The surface covered by the binder is made mostly of loops, with one short stretch of strand, and mixes tyrosines and prolines with several acidic side chains. It belongs to a zinc-ribbon domain-containing protein from Lachnospiraceae. The binder is a nanobody, which reaches it with three variable loops (CDR1, CDR2 and CDR3) and part of its framework. All structures and outcomes here are computed predictions, plausible but untested by experiment.

Target sequence: MAEINDALGAKEYLTEMRKKFDKTMAPEMKAAMKEAINALDLQISQSPDITGDGYAPGTDQIVYDTWHCPNCGCSYEYPDDTHDFCPACGQAIRWPQEDS

Starting nanobody: EVQLVESGGGLVQPGGSLRLSCTASGMIDGHNIMGWYRQAPGNQRELAATINHRGRPTYADSVKGRFTISRDKNTVYLQMNSLKPEDTAVYYCHLVIALRSGKLLHYWGQGTQVTVSS

Structure prediction before any mutation:
Amino acid sequence: MAEINDALGAKEYLTEMRKKFDKTMAPEMKAAMKEAINALDLQISQSPDITGDGYAPGTDQIVYDTWHCPNCGCSYEYPDDTHDFCPACGQAIRWPQEDS
Amino acid sequence: EVQLVESGGGLVQPGGSLRLSCTASGMIDGHNIMGWYRQAPGNQRELAATINHRGRPTYADSVKGRFTISRDKNTVYLQMNSLKPEDTAVYYCHLVIALRSGKLLHYWGQGTQVTVSS
Repeated sequence: MAEINDALGAKEYLTEMRKKFDKTMAPEMKAAMKEAINALDLQISQSPDITGDGYAPGTDQIVYDTWHCPNCGCSYEYPDDTHDFCPACGQAIRWPQEDS
Repeated sequence: EVQLVESGGGLVQPGGSLRLSCTASGMIDGHNIMGWYRQAPGNQRELAATINHRGRPTYADSVKGRFTISRDKNTVYLQMNSLKPEDTAVYYCHLVIALRSGKLLHYWGQGTQVTVSS
């Protein structure tokens, strides 16, 4: 029996229940479960897109100055305006760690 | 440690084509940028093309329309068409991992020679 202790576990359980009872579930319940699953999905972290638009003066390296929400595409200043959650849509953001 | 291994260089006539490949050994997280830089003798190393972990490419103006970058997980490819003598250079595979702090972790391949000559 799977333990439900986080958003991923909850999403997986509700997804399974939605599939299992698809033919017998009232349309309102299907809609409610869909919205609940979508809300849980925002809590599952995703990697940002990081972009740049030029070279640093006197170098051959791209200047990376913008990150984008992987869910809604909203742009933010990198690294000065980084967040745990996208301020526009609520998507949890996964930032890499320097642990290797 | 991440290591980058390039292949696919060589000698080709003007108007010809080559396909470079580069594979990153080791684990890289999904928010990274791979690409190709090139350096001709006597010149500074310059960007040719990049591609992020989602497959969005960028190109230097000098190669737009002739080069196509693509990616399959940890392997990046550069399809070079309509090659010109000015494309002659050592091509270096490049990987950037951008940390939240703004620190960039850079990894470079050893380079593969591309020569365009009649």

Residues are numbered sequentially along each chain, without an antibody numbering scheme. Each design is made from, and compared with, the current lead, initially the starting nanobody.

The first design puts asparagine in place of His53 in CDR2 and aspartate in place of Leu99 in CDR3. His53 rests on the target's Asp49, while Leu99 lies against target Pro96 and Glu98 and makes a backbone hydrogen bond to Tyr78. The result is a large predicted loss, with no reliable binding geometry. A new negative charge near Glu98 may be responsible, but the two mutations cannot be judged separately.

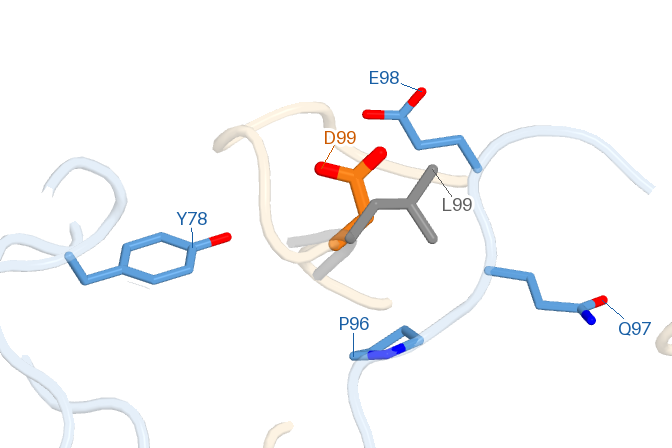
Aspartate in place of Leu99, near target Tyr78, Pro96 and Glu98, with the old side chain gray, the new one orange and target residues blue. These views use one predicted model apiece and draw its polar contacts as dashes; the text follows the consensus of the predictions, so the two can differ.

Valine in place of Ala98 enlarges a CDR3 residue that sits against target Ile50 and Tyr78. This is expected to hurt badly. The nanobody can no longer be placed with confidence, perhaps because a side chain branching so near the backbone fits poorly here.

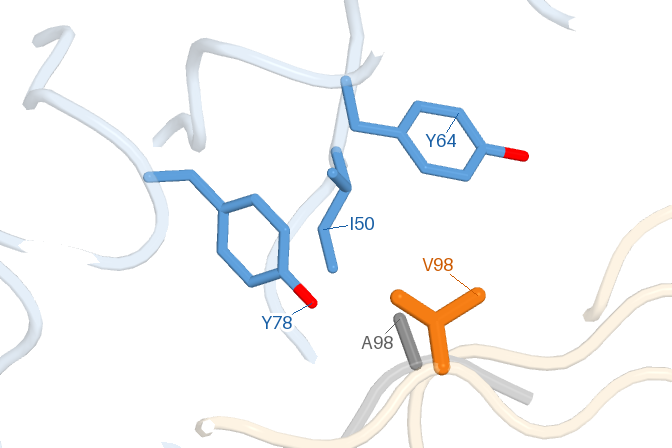
Valine in place of Ala98, with target Ile50, Tyr64 and Tyr78.

Serine in place of Ala98 offers the same two target residues a small, polar neighbor. By the score it is inferior, and its position on the target is uncertain. A hydroxyl is costly to bury without a hydrogen-bond partner, which may matter in this largely nonpolar spot.

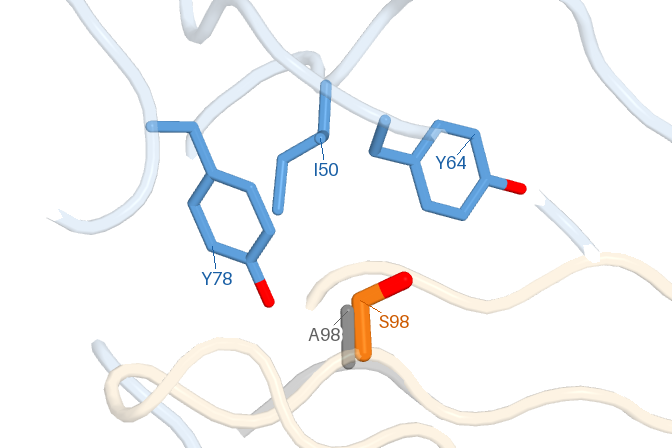
Serine in place of Ala98, with target Ile50, Tyr64 and Tyr78.

In CDR2, glutamate in place of Asn52 is paired with tyrosine in place of Arg54. Asn52 only grazes target Asp49, whereas Arg54 forms a salt bridge with it and also touches target Pro70. The prediction is essentially unchanged, so neither mutation is kept. Tyr54 lies against both target residues and hydrogen-bonds to the backbone of target Ser47, but Glu52 brings a like charge close to Asp49. Favorable and unfavorable effects may cancel.

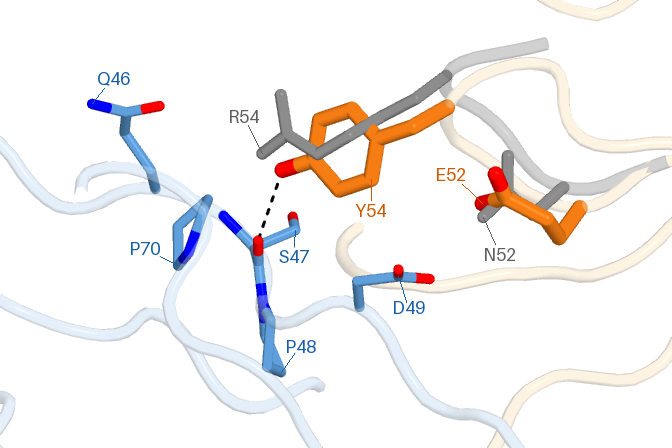
Glutamate in place of Asn52 and tyrosine in place of Arg54, near target Ser47, Asp49 and Pro70.

Phenylalanine in place of Ile33 alters a CDR1 contact with target Tyr64. Neither gain nor loss is predicted. The ring reaches target Ile50 as well as Tyr64, but the binder's Ala98 loses touch with Ile50 and Tyr78, suggesting that one set of contacts is traded for another.

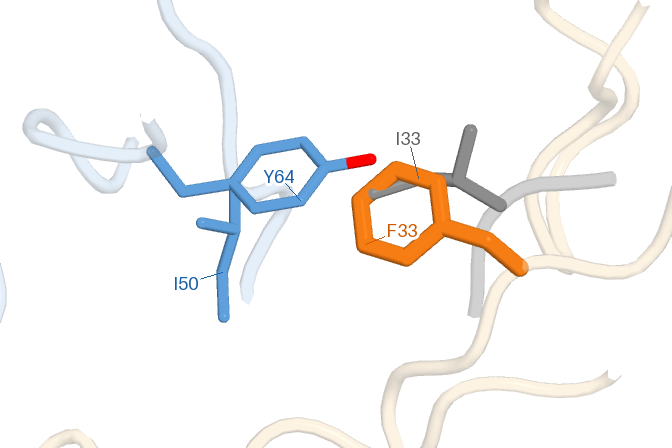
Phenylalanine in place of Ile33, beside target Ile50 and Tyr64.

Proline in place of Gly102 changes a CDR3 residue that merely brushes target Tyr78 and Pro79. A large predicted loss follows, and no dependable complex emerges. Glycine can adopt backbone angles unfavorable to other residues, and the loop may rely on that freedom.

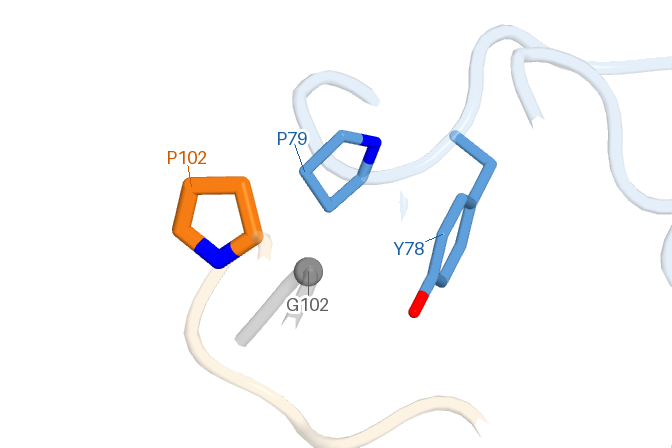
Proline in place of Gly102, laid onto the earlier design's pose beside target Tyr78 and Pro79.

Isoleucine in place of Ala98 returns to the contact with target Ile50 and Tyr78. It is expected to hurt, and leaves the binding mode unresolved. Isoleucine shares valine's branching and may share its difficulty, though the larger residue does less harm, so bulk alone is not the explanation.

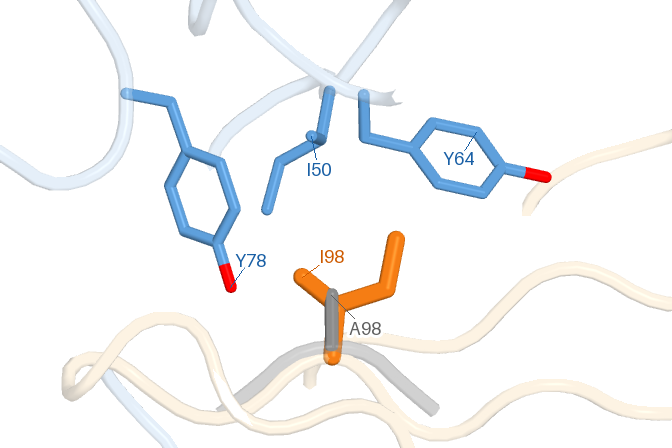
Isoleucine in place of Ala98, with target Ile50, Tyr64 and Tyr78.

Alanine in place of Gly102 adds just a methyl group where the loop skims target Tyr78 and Pro79. This design is far inferior by the score and has no trustworthy placement. Such sensitivity to so small an addition suggests that the loop needs glycine's backbone geometry or lacks room for a side chain.

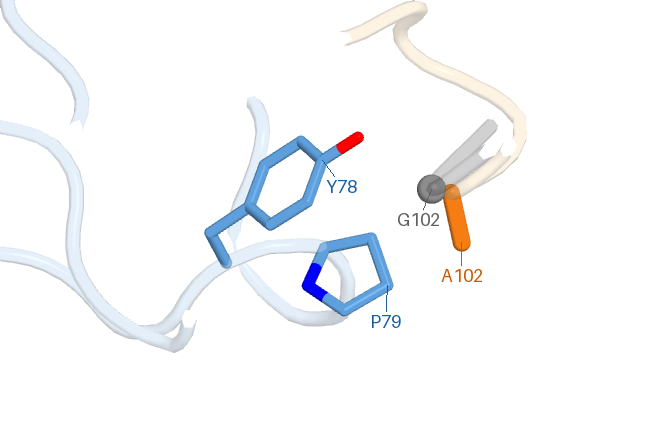
Alanine in place of Gly102, near target Tyr78 and Pro79.

Next comes tyrosine in place of Arg100 in CDR3. The arginine hydrogen-bonds to target Thr82, lies against Thr82 and Trp95, and forms a salt bridge with Asp84. The predicted loss is large. No convincing arrangement is found, possibly because a neutral, rigid ring cannot replace the charge pairing with Asp84.

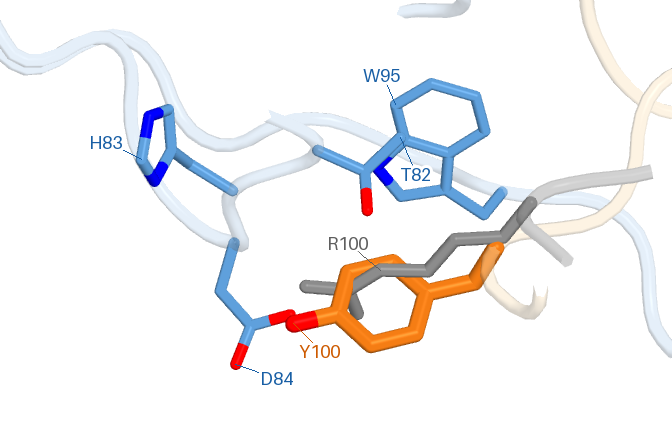
Tyrosine in place of Arg100, with target Thr82, Asp84 and Trp95.

Valine in place of Asp29 in CDR1 accompanies leucine in place of Gly102. Asp29 forms a salt bridge with target Arg94, and Gly102 lightly touches target Tyr78 and Pro79. Together the mutations are expected to hurt severely, and the new contacts cannot be established. Losing glycine could suffice, given the single mutations there, so the cost of changing Asp29 is unknown.

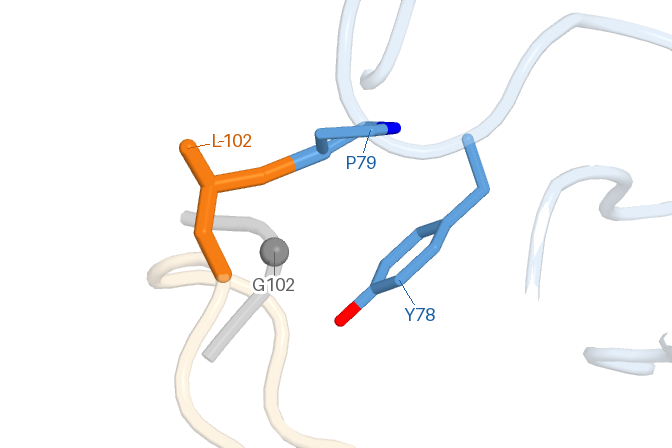
Leucine in place of Gly102, near target Tyr78 and Pro79.

Lysine in place of Arg100 keeps a positive charge at the contact with target Thr82, Asp84 and Trp95. This brings a predicted gain, and the design becomes the current lead. Lysine gives up arginine's hydrogen bond to Thr82 but retains the salt bridge and the packing, and adds contact with target His83. Its slimmer tip probably fits this site more comfortably.

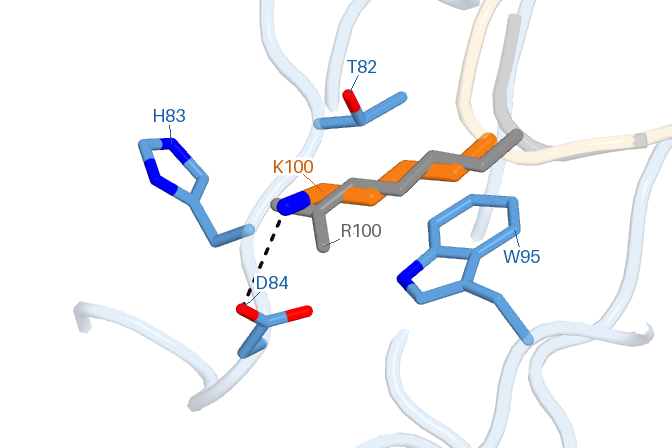
Lysine in place of Arg100, with target Thr82, His83, Asp84 and Trp95.

Tyrosine in place of Arg54 is now made alone. In the current lead, this arginine hydrogen-bonds to the backbone of target Ser47 and pairs with Asp49. The mutation is expected to help and is carried forward with Lys100. Tyrosine keeps the backbone bond and settles against Ser47 and Asp49. Nearby, the binder's Asn52 gains hydrogen bonds to Asp49 and the backbone of target Ile50, while the binder's Arg56 takes over the salt bridge. This suggests that Glu52 masked a benefit earlier, although that design also lacked Lys100.

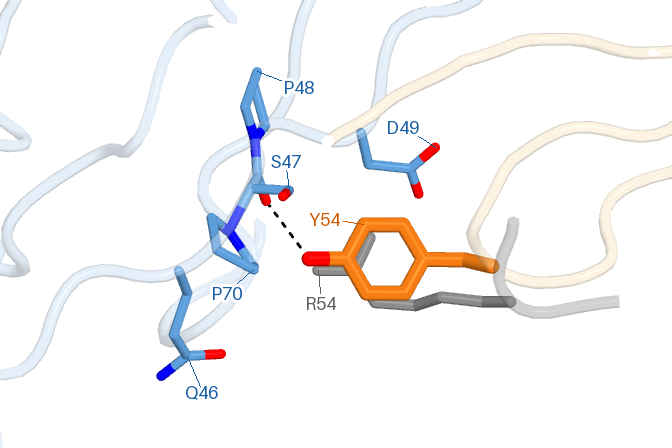
Tyrosine in place of Arg54, near target Ser47, Asp49 and Pro70.

Serine in place of Asn52 shortens the side chain that now bonds to target Asp49 and Ile50. It scores about level with the current lead and is not adopted. Serine keeps only the bond to Asp49, but new contacts may compensate: the binder's His31 meets target Pro96, its Ile33 meets Ile50, and its His53 makes a backbone hydrogen bond to Asp49.

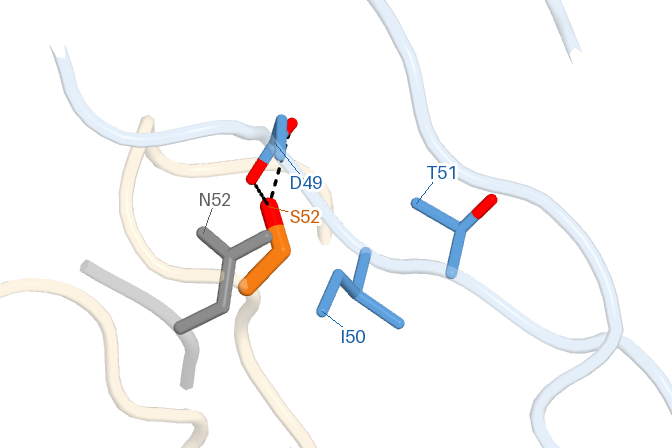
Serine in place of Asn52, beside target Asp49, Ile50 and Thr51.

Another design combines tyrosine in place of His31 in CDR1 with threonine in place of Arg56 in CDR2. His31 makes a backbone hydrogen bond to target Ser47 and lies along Pro48, Asp49 and Ile50; Arg56 pairs with Asp49 and touches target Thr51. Superior by the score, the design becomes the current lead with both mutations. Tyr31 covers the target from Ser47 to Ile50 and hydrogen-bonds to Asp49 and the Ile50 backbone. Thr56 makes no lasting contact, and the binder's Asn52 loses its bond to Ile50. The tyrosine's interactions offer a plausible explanation, but neither mutation is tested alone.

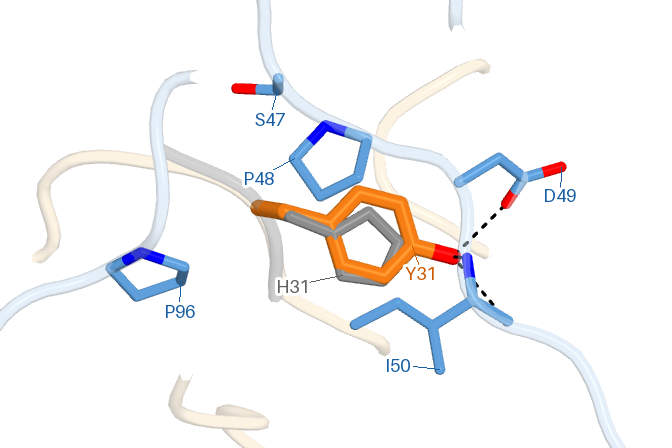
Tyrosine in place of His31, along target Ser47, Pro48, Asp49 and Ile50.

Histidine in place of Tyr54 exchanges the ring that rests on target Ser47 and Asp49 and bonds to the Ser47 backbone. The outcome is a large predicted loss. Histidine touches and hydrogen-bonds to Asp49 but leaves Ser47. The binder's Tyr31 and Asn52 both lose their bonds to Asp49, and its Leu99 loses contact with target Gln97. The shorter ring appears to gain its own bond at the expense of a wider network.

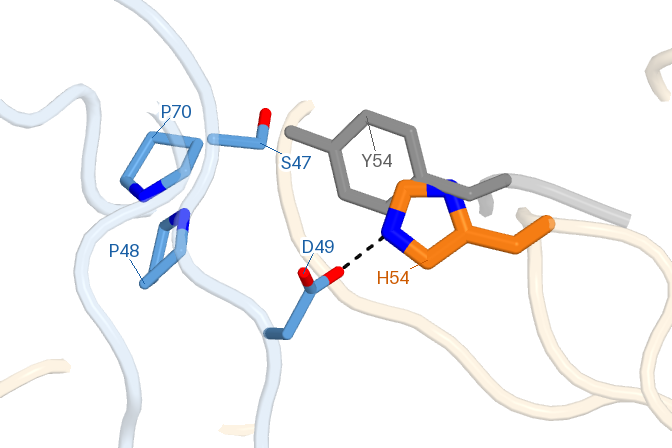
Histidine in place of Tyr54, near target Ser47, Asp49 and Pro70.

Glutamate in place of Asp29 comes with serine in place of Lys100. The original residues form salt bridges with target Arg94 and Asp84 respectively, and the lysine also lies against Thr82, His83 and Trp95. This pair is far inferior by the score, with no well-defined complex. Serine lacks lysine's reach and charge, a likely cause, though the longer acid at position 29 may contribute.

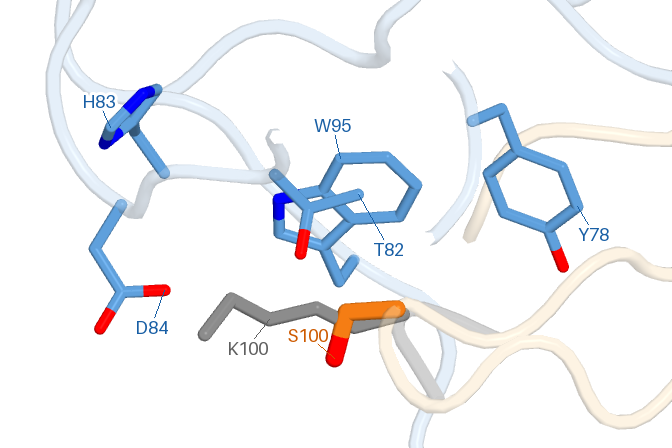
Serine in place of Lys100, with target Thr82, His83, Asp84 and Trp95.

Proline in place of Ala98 changes a residue that, in the current lead, rests on target Tyr78. No appreciable effect is expected, and alanine stays. Proline touches both Tyr78 and target Ile50. It may be tolerated because it is compact and nonpolar without the branching of valine or isoleucine.

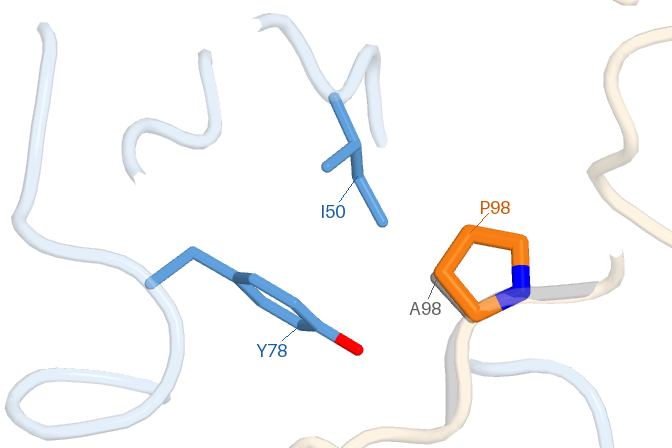
Proline in place of Ala98, beside target Ile50 and Tyr78.

Threonine in place of Pro57 affects a CDR2 position with no persistent target contact. The score hardly moves, and the current lead stands. Threonine likewise fails to engage the target. The binder's Val96 and Ala98 lose their contacts with target Tyr64 and Tyr78, apparently at little cost.

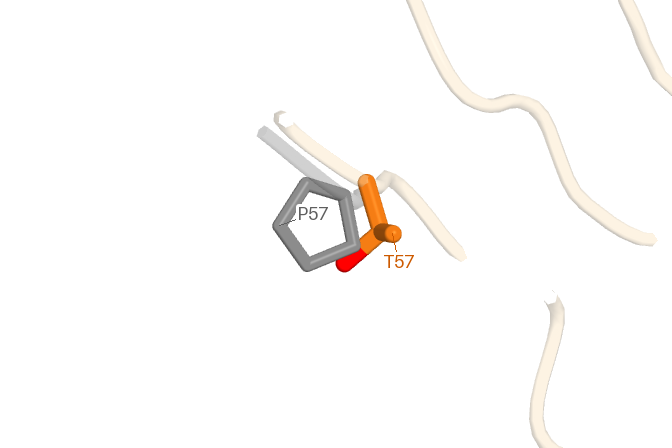
Threonine in place of Pro57, with no target residue close enough to draw.

Glutamate in place of Leu104 puts a charge where CDR3 leans on target Tyr64 and Tyr78. The mutation is expected to hurt. Glutamate scarcely reaches either ring, probably because a carboxylate favors water over the aromatic surface that leucine covers.

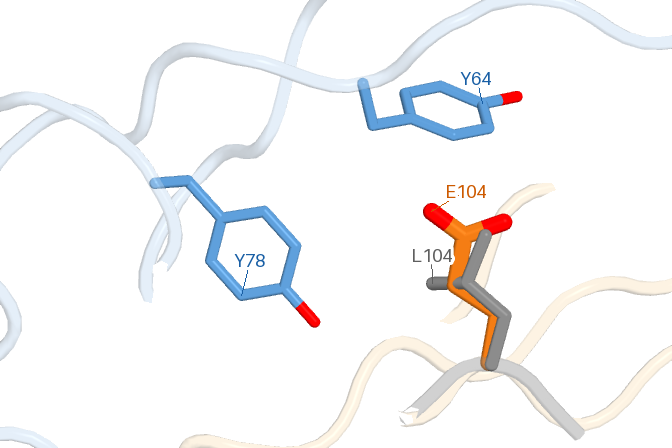
Glutamate in place of Leu104, near target Tyr64 and Tyr78.

The best design overall carries tyrosine in place of both His31 and Arg54, threonine in place of Arg56, and lysine in place of Arg100. It represents a large predicted gain over the starting nanobody, with an interface modelled at moderate confidence.

Final nanobody: EVQLVESGGGLVQPGGSLRLSCTASGMIDGYNIMGWYRQAPGNQRELAATINHYGTPTYADSVKGRFTISRDKNTVYLQMNSLKPEDTAVYYCHLVIALKSGKLLHYWGQGTQVTVSS

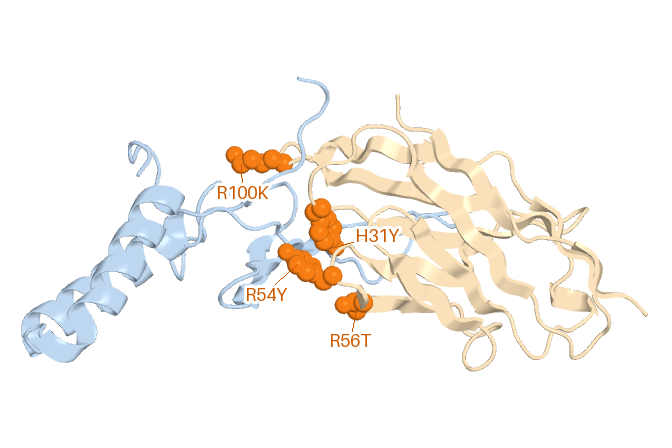
The whole final complex, with the target pale blue, the binder pale orange and side chains that differ from the start as orange spheres.

For this target, the predictions favor a binder that holds two regions. Along target Ser47 to Ile50, they favor tyrosines at binder positions 31 and 54, which combine packing with hydrogen bonds, and a small, neutral hydrogen-bonding residue at 52. The evidence for Tyr31 comes only together with Thr56. At target Thr82, His83, Asp84 and Trp95, they favor a long, positive side chain at binder position 100, with lysine ahead of arginine.

Around target Tyr64 and Tyr78, the preferred binder surface is nonpolar, with alanine or proline at 98 and leucine at 104, while glycine at 102 matters despite its slight contact. The modelled interface also retains binder Leu99 against target Pro96, and salt bridges from binder Asp29 and Lys103 to target Arg94 and Glu98. The predictions argue against valine, isoleucine or serine at 98, replacing Gly102, removing the charge at 100, histidine at 54, and an acid facing the target's tyrosines at 104.